# A helical minibinder for ribosomal RNA small subunit methyltransferase A

The starting design is a 75-residue minibinder that lays two helices against ribosomal RNA small subunit methyltransferase A from Chthonomonadaceae. All structures and outcomes here are computed predictions, untested by experiment.

Target: MHPEDFQPTSLNVLRAWLREHRIHPSKRLGQNFLFDRNTLQRILLVADLRPEEPVLEIGAGFGALTQALAEQGARVTAIEVDSRLKPPLQAIASRYPTVRLVFADFLELDLDVLLDMAFGVGSIGSAVSNIPYSISTPLVERLLSHKNRFRQMILLVQEEFARRIVAKPGSKDYGSLSVFVQYHATAEIAGVVPRTVFFPQPEVHSAILKIVPVSPSTQPVENERRFFSIVHAAFGQRRKTLLKALLAAASQIGLPNDRARVAAWLSAAKIAPERRGETLSLEEFARLANTPPEPLNSPEAL

Starting design: MEEELEKLLKESRKILDKIQKKASEYIEKYLKSKGDSEKSDFYAAMILVYFRLFDIVYEDYKEKVKKIIEKYKKQ

In silico complex, binder last:
């Protein structure tokens, strides 16, 4: 197929190209190629990109989203691990001078180097991606570790993963990932996407997840290490009361292994000790972290 | 005007493709240089150089497009 004629939003073109090049979509790489123009337009609407906005695209695939971003005038750095996809992606890049290609595993790249390449040194951009489902958690964690480099992250993910990210306290999807993301950002599901817009069709539905970083954070926390240690302890013992969960992790989070002191700490933070940790809001976790118990070095502890 | 813009795009595309190819070569070298921080730092710097060159060539292209359009607006 001639490069100028390549149309990544045509299922017939996609299937013909895979057949011609004898390429089978890889389950190990989580390849479900997005081709549907309506879905691409929904993603672009949610992203609301500025002219020439720098965009990092992780998992460019066959290039449908890459082309749609470029048509909006975005300056796209598109990352793809599968070198078999070089020809279709290079065809798109030859038509859109704003597209730059990186053939590498995103998780192997130094993110500081990558963001300097994609956005410019000290500059801010957007992540807009149909991401491989198998790397969703480490990908989101890496992006948020550099949250000051992003205006937003618009991610097409498994619906179940999106529900974990936006989950509310007490729900079955609420977990440490929910707290981690919601501490660093606001997150919302902007829409559900049917399986039929992908080739091959995935086993589950997808969602457009919008993550907008918040600096320094969504909750005032004096000691982030203590905050996340408490969160980790709480979710490590989901079925136990928060009192029992904190006691089980006492040495790891710098507490005396003393039920009375932990109970006094929870009382000082106005958290009933019989609560399960999975029911605590971010505000309640922050309040607990900001109301520390007496130091471990107290002579009474002996 | 259309012919002039098409010629400009083809010429700029050739330069951008060469820059992209060099950037890709240094990305491969960077990934292979794990465990040698001196080589990794050098390759990362070269990647940034070539991406900055890409941006410079692209900005030059945009300026030339503007000049061509302005030239024909006077008719």
């Amino acid at each position: 197929m001639h490069p100028e004629d390549f149309q990544p939003t045509s299922l017939n073109v996609l299937r013909a190209w895979l057949r011609e090049h004898r390429i089978h979509p890889s389950k190990r790489l989580g390849q479900n190629f997005l081709f549907d123009r309506n879905t691409l337009q929904r993603i672009l609407l949610v992203a609301d990109l500025r002219p020439e906005e720098p965009v990092l695209e992780i998992g460019a695939g066959f290039g449908a989203l890459t082309q749609a971003l470029a048509e909006q005038g975005a300056r796209v750095t598109a990352i793809e691990v599968d070198s078999r996809l070089k020809p279709p992606l290079q065809a798109i890049a030859s038509r859109y001078p704003t597209v730059r290609l990186v053939f590498a595993d995103f998780l192997e790249l130094d993110l500081d180097v990558l963001l300097d390449m994609a956005f410019g040194v000290g500059s801010i951009g957007s992540a807009v991606s149909n991401i491989p489902y198998s790397i969703s958690t480490p990908l989101v964690e890496r992006l948020l570790s550099h949250k000051n480099r992003f205006r937003q992250m618009i991610l097409l993910v498994q619906e179940e993963f999106a529900r974990r990210i936006v989950a509310k306290p007490g729900s079955k999807d609420y977990g440490s990932l929910s707290v981690f993301v919601q501490y660093h950002a606001t997150a919302e599901i902007a829409g559900v996407v049917p399986r039929t817009v992908f080739f091959p069709q995935p086993e589950v539905h997808s969602a457009i997840l919008k993550i907008v970083p918040v600096s320094p954070s969504t909750q005032p926390v004096e000691n982030e290490r203590r905050f996340f240690s408490i969160v980790h302890a709480a979710f490590g013992q989901r079925r136990k009361t928060l009192l029992k969960a904190l006691l089980a992790a006492a040495s790891q989070i710098g507490l005396p292994n003393d039920r009375a002191r932990v109970a006094a700490w929870l009382s000082a933070a106005k958290i009933a000790p019989e609560r399960r940790g999975e029911t605590l809001s971010l505000e309640e976790f922050a309040r607990l972290a900001n109301t520390p118990p007496e130091p471990l070095n107290s002579p009474e502890a002996l | 005007m259309e012919e002039e813009l098409e010629k400009l795009l083809k010429e700029s595309r050739k330069i951008l493709d060469k820059i992209q190819k060099k950037a890709s070569e240094y990305i491969e070298k960077y990934l292979k240089s794990k465990g040698d921080s001196e080589k990794s730092d050098f390759y990362a710097a070269m990647i940034l150089v070539y991406f900055r060159l890409f941006d410079i060539v692209y900005e030059d292209y945009k300026e030339k497009v503007k000049k061509i359009i302005e030239k024909y607006k006077k008719q």

On the binder's first helix, L9 and L16 rest against target P97, R13 meets S94, and Q20, I27 and L31 reach L101, V102 and L109, respectively. On its second helix, A44, I47, L48 and F51 cover a target helix bearing V113, D116 and M117. Farther along, binder F54 and Y58 flank target P97, while binder D55, E59 and K62 form salt bridges among target R75, R100 and E52.

## The first helix at target S94 and L109

Against the target, the R13H variant is predicted to perform worse than the starting design, which remains the current lead. Binder R13 lies against target S94, whereas histidine yields no reliable placement of the binder. The shorter ring may fit poorly here, but no contacts are available to confirm this.

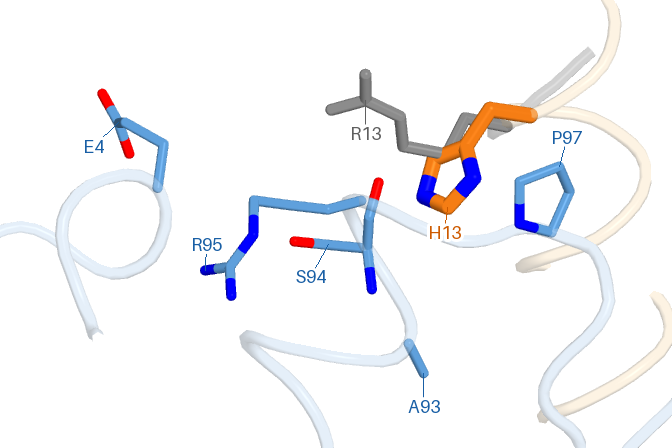
R13H near target A93, S94 and P97, with the old side chain in gray, the new one in orange and target residues in blue. Dashes in these pictures mark polar contacts in a single prediction; some don't hold up in repeat predictions, and the text doesn't count them.

With L31D, the predicted interaction is disfavoured. Binder L31 makes a hydrophobic contact with target L109, and the aspartate variant cannot be docked with confidence. A carboxylate is costly to strip of water, so it is probably a poor neighbour for leucine.

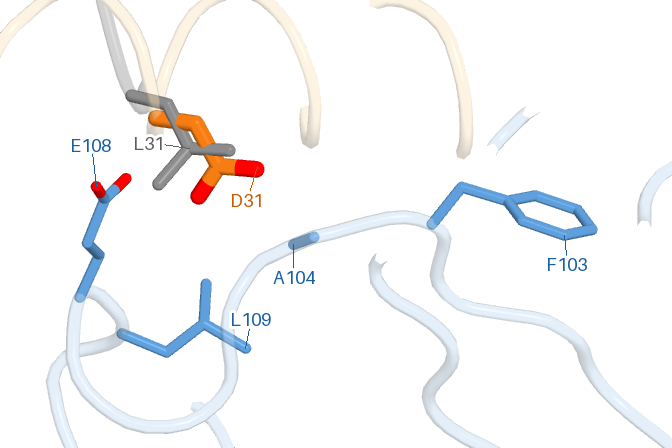
L31D, laid onto the earlier design's pose, near target F103, A104, E108 and L109.

L31A and R52D together leave the modelled hold looser than the current lead's. Alanine shortens the side chain facing target L109, and aspartate reverses the charge at a second-helix position with no consistent target partner. The binding geometry becomes uncertain, and neither substitution can be blamed alone.

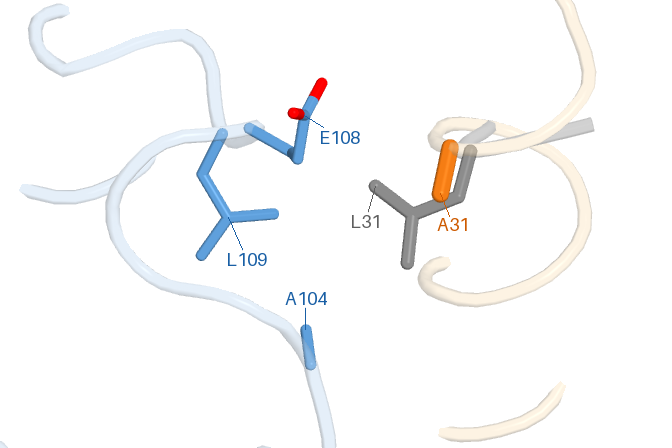
L31A beside target A104, E108 and L109.

## The second helix at target D116

The binder is altered by L48I, and its predicted grip tightens. Binder L48 touches target D116 and M117, while isoleucine keeps only D116, and binder L31 also eases away from target L109. The contacts do not explain the gain, although the differently branched side chain may seat the helix better. This variant becomes the current lead.

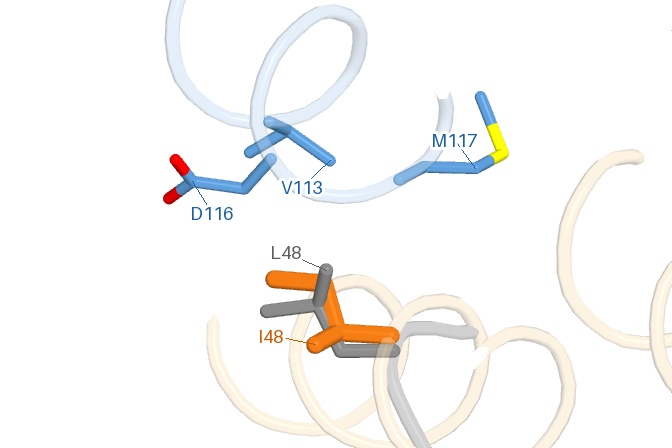
L48I beside target V113, D116 and M117.

## Along the first helix

In the R13S variant, predicted recognition of the target is much poorer. In the current lead, binder R13 touches target S94 and hydrogen-bonds to its backbone. Serine is probably too short to do the same, and no dependable pose emerges.

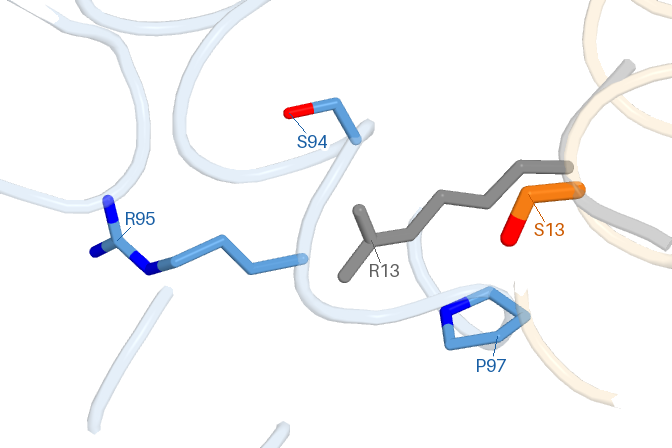
R13S near target S94, R95 and P97.

The L31E variant is computed to perform worse than the current lead. Binder L31 now only grazes target A104 and L109; glutamate grazes these and D105, while binder K34 gains a salt bridge to target E108. As with aspartate, a negative charge may be unwelcome on this partly hydrophobic, partly acidic patch.

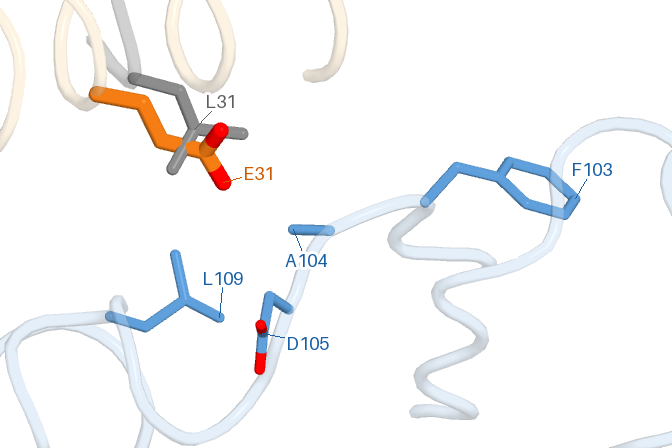
L31E near target F103, A104, D105 and L109.

With Q20E, the predicted interaction is favoured. Binder Q20 rests on target L101 and hydrogen-bonds to its backbone, whereas glutamate only brushes V99, R100 and L101. Attraction toward the positive R100 might outweigh the lost bond, though no salt bridge appears. The current lead now carries L48I and Q20E.

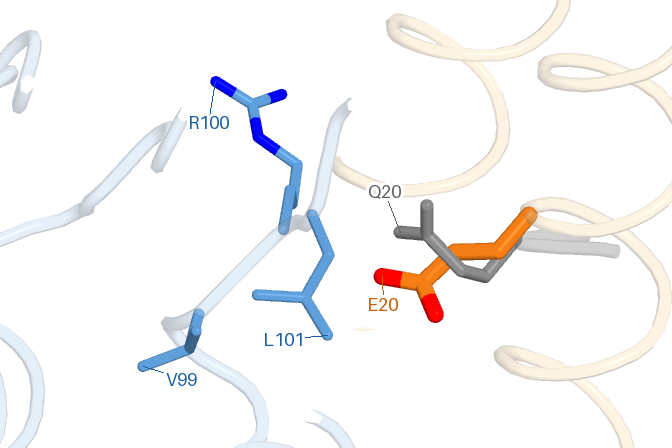
Q20E beside target V99, R100 and L101.

## The second helix from target V113 to P97

A44V leaves the modelled hold far looser than the current lead's. Both alanine and valine contact target V113, but the binder shifts, parting its I27 from target V102 and its I48 from target D116. The two extra methyl groups seem to wedge apart a closely fitted surface.

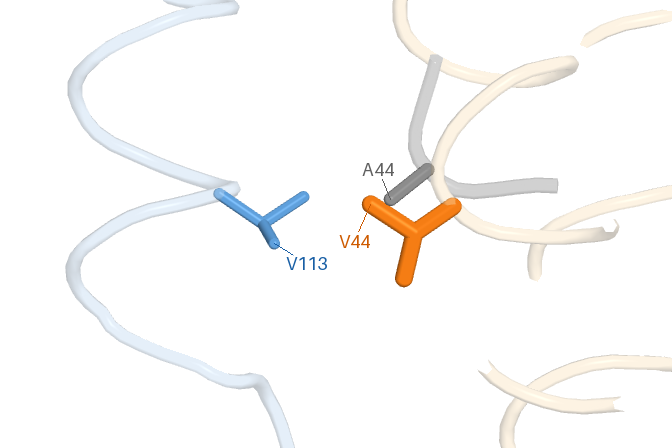
A44V facing target V113.

The binder is altered by R52H, and its predicted grip stays about the same. Binder R52 skims the target loop at G120 and V121, and histidine finds no lasting partner. That light contact appears to contribute little, and the current lead keeps arginine.

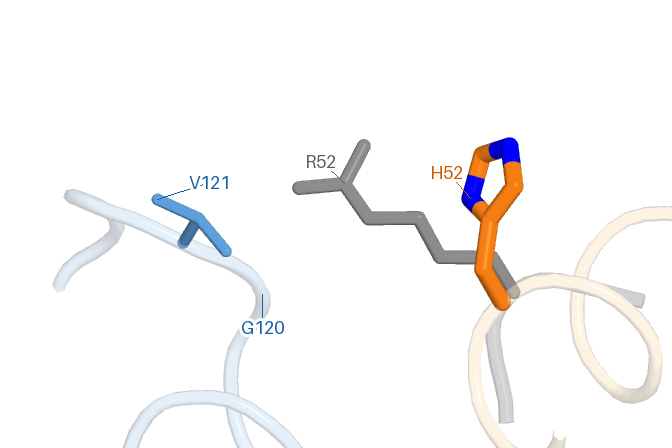
R52H near target G120 and V121.

In the K62R variant, predicted recognition is poorer. Either side chain lies against target E52 and forms a salt bridge with it. The close approach of binder E59 to E52 even disappears, which should ease repulsion. The contacts therefore leave the preference for lysine unexplained.

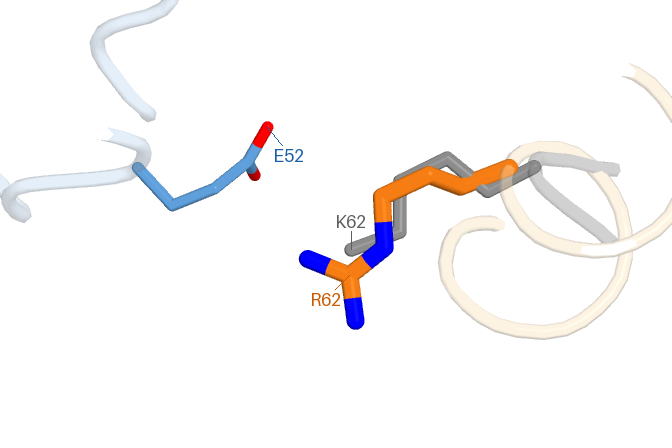
K62R beside target E52.

Against the target, the F54Y variant is predicted to perform on par with the current lead and is not carried forward. Tyrosine keeps the ring's contacts with target P97 and R100 and adds a hydrogen bond to the P97 backbone. However, binder R13 loses its side-chain contact with target A93, and binder L16 leaves P97, so gain and losses may cancel.

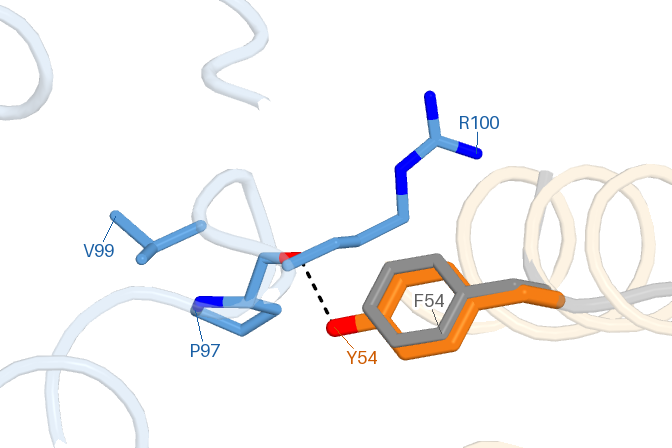
F54Y beside target P97, V99 and R100.

## Around target A93 to R100

With R13V, the predicted interaction is essentially unaffected, and the current lead stands. Binder R13 here touches target A93 and S94 and hydrogen-bonds to the A93 backbone. Valine makes no persistent contact, and the binder adopts another pose. Arginine thus seems to support the original arrangement without being essential to every arrangement.

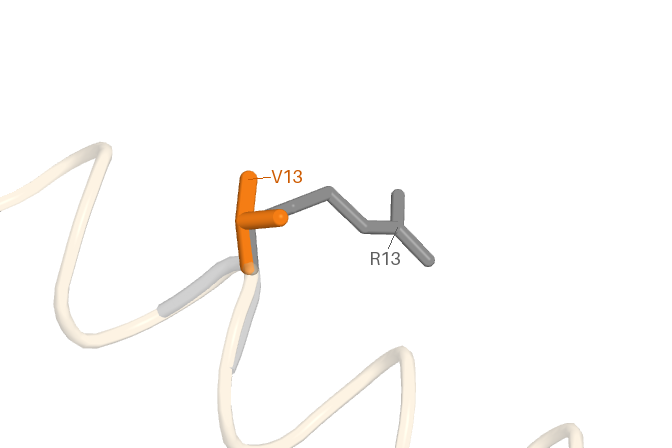
R13V with the old binder laid onto the new pose, where no target residue is near enough to be drawn.

Y58E leaves the expected hold far looser than the current lead's. Binder Y58 lies across target P97 and T98 and hydrogen-bonds to E52, but the glutamate variant has no trustworthy pose. Removing the aromatic surface and placing a negative charge near E52 could both contribute.

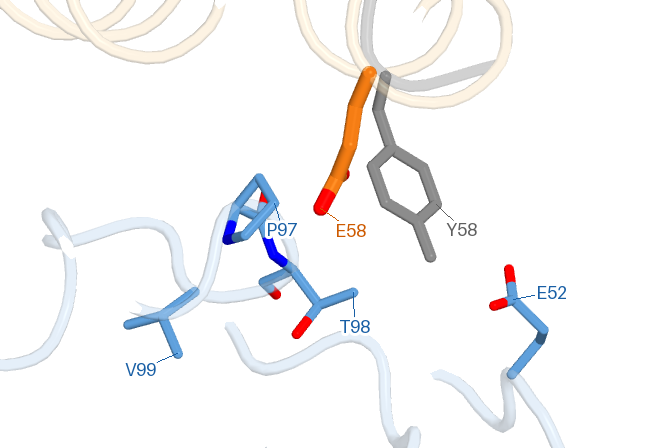
Y58E, laid onto the earlier design's pose, near target E52, P97, T98 and V99.

The binder is altered by I47A and F54H together, and its predicted grip tightens greatly. Alanine barely reaches target M117, against which I47 rested, and histidine retains target R100 while giving up P97. Binder I27 and I48 now meet M117, and binder F51 gains a backbone hydrogen bond with R100, although binder R13 loses its side-chain contact with A93.

The smaller side chains may let the helices settle closer, but neither substitution is tested alone. Both are carried forward.

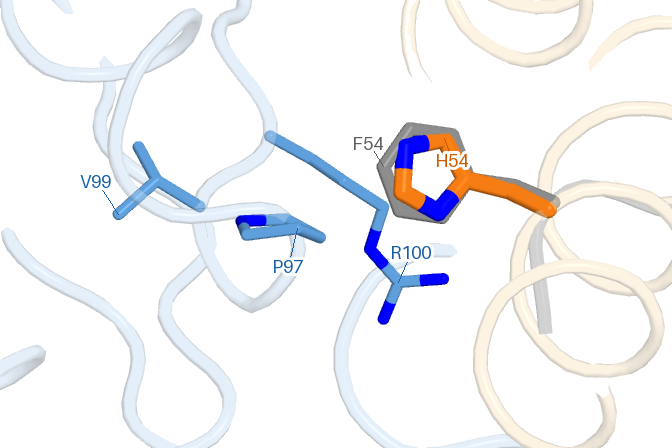
F54H beside target P97, V99 and R100.

## What the target asks of a binder

The best design overall combines Q20E, I47A, L48I and F54H. It is predicted to bind far better than the starting design, with a confidently modelled interface.

Final design: MEEELEKLLKESRKILDKIEKKASEYIEKYLKSKGDSEKSDFYAAMAIVYFRLHDIVYEDYKEKVKKIIEKYKKQ

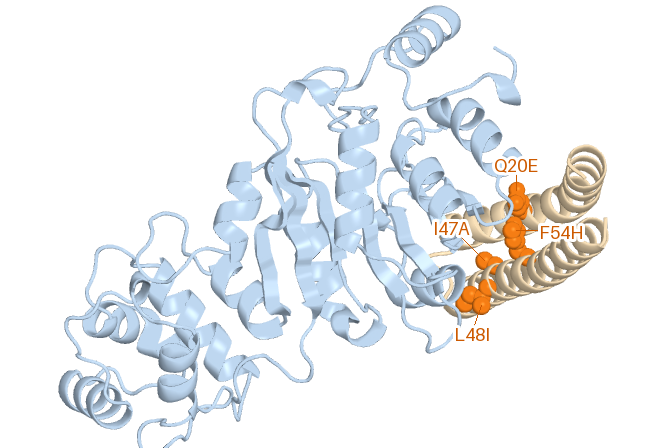
The final complex, with the target in pale blue, the binder in pale orange and the side chains that differ from the start as orange spheres.

The predictions favour a closely fitted hydrophobic centre: binder I27, I48 and F51 around target M117, a small alanine at binder position 44 facing V113, and leucine at 31 beside L109. They also favour alanine at 47 paired with histidine at 54, and glutamate at 20 near target R100.

Around target P97, the modelled interface relies on binder L9, L16, Y58 and Y61, with R13 reaching the A93 backbone. Binder D55 and E59 complement the target's arginines, though their necessity is untested, and lysine is preferred to arginine at 62, opposite target E52.

The predictions argue against acidic side chains at binder positions 31 and 58, extra bulk at 44, and histidine or serine at 13. A new hydrogen bond or salt bridge does not by itself ensure a predicted gain, so each substitution must be judged together with its effect on the rest of the interface.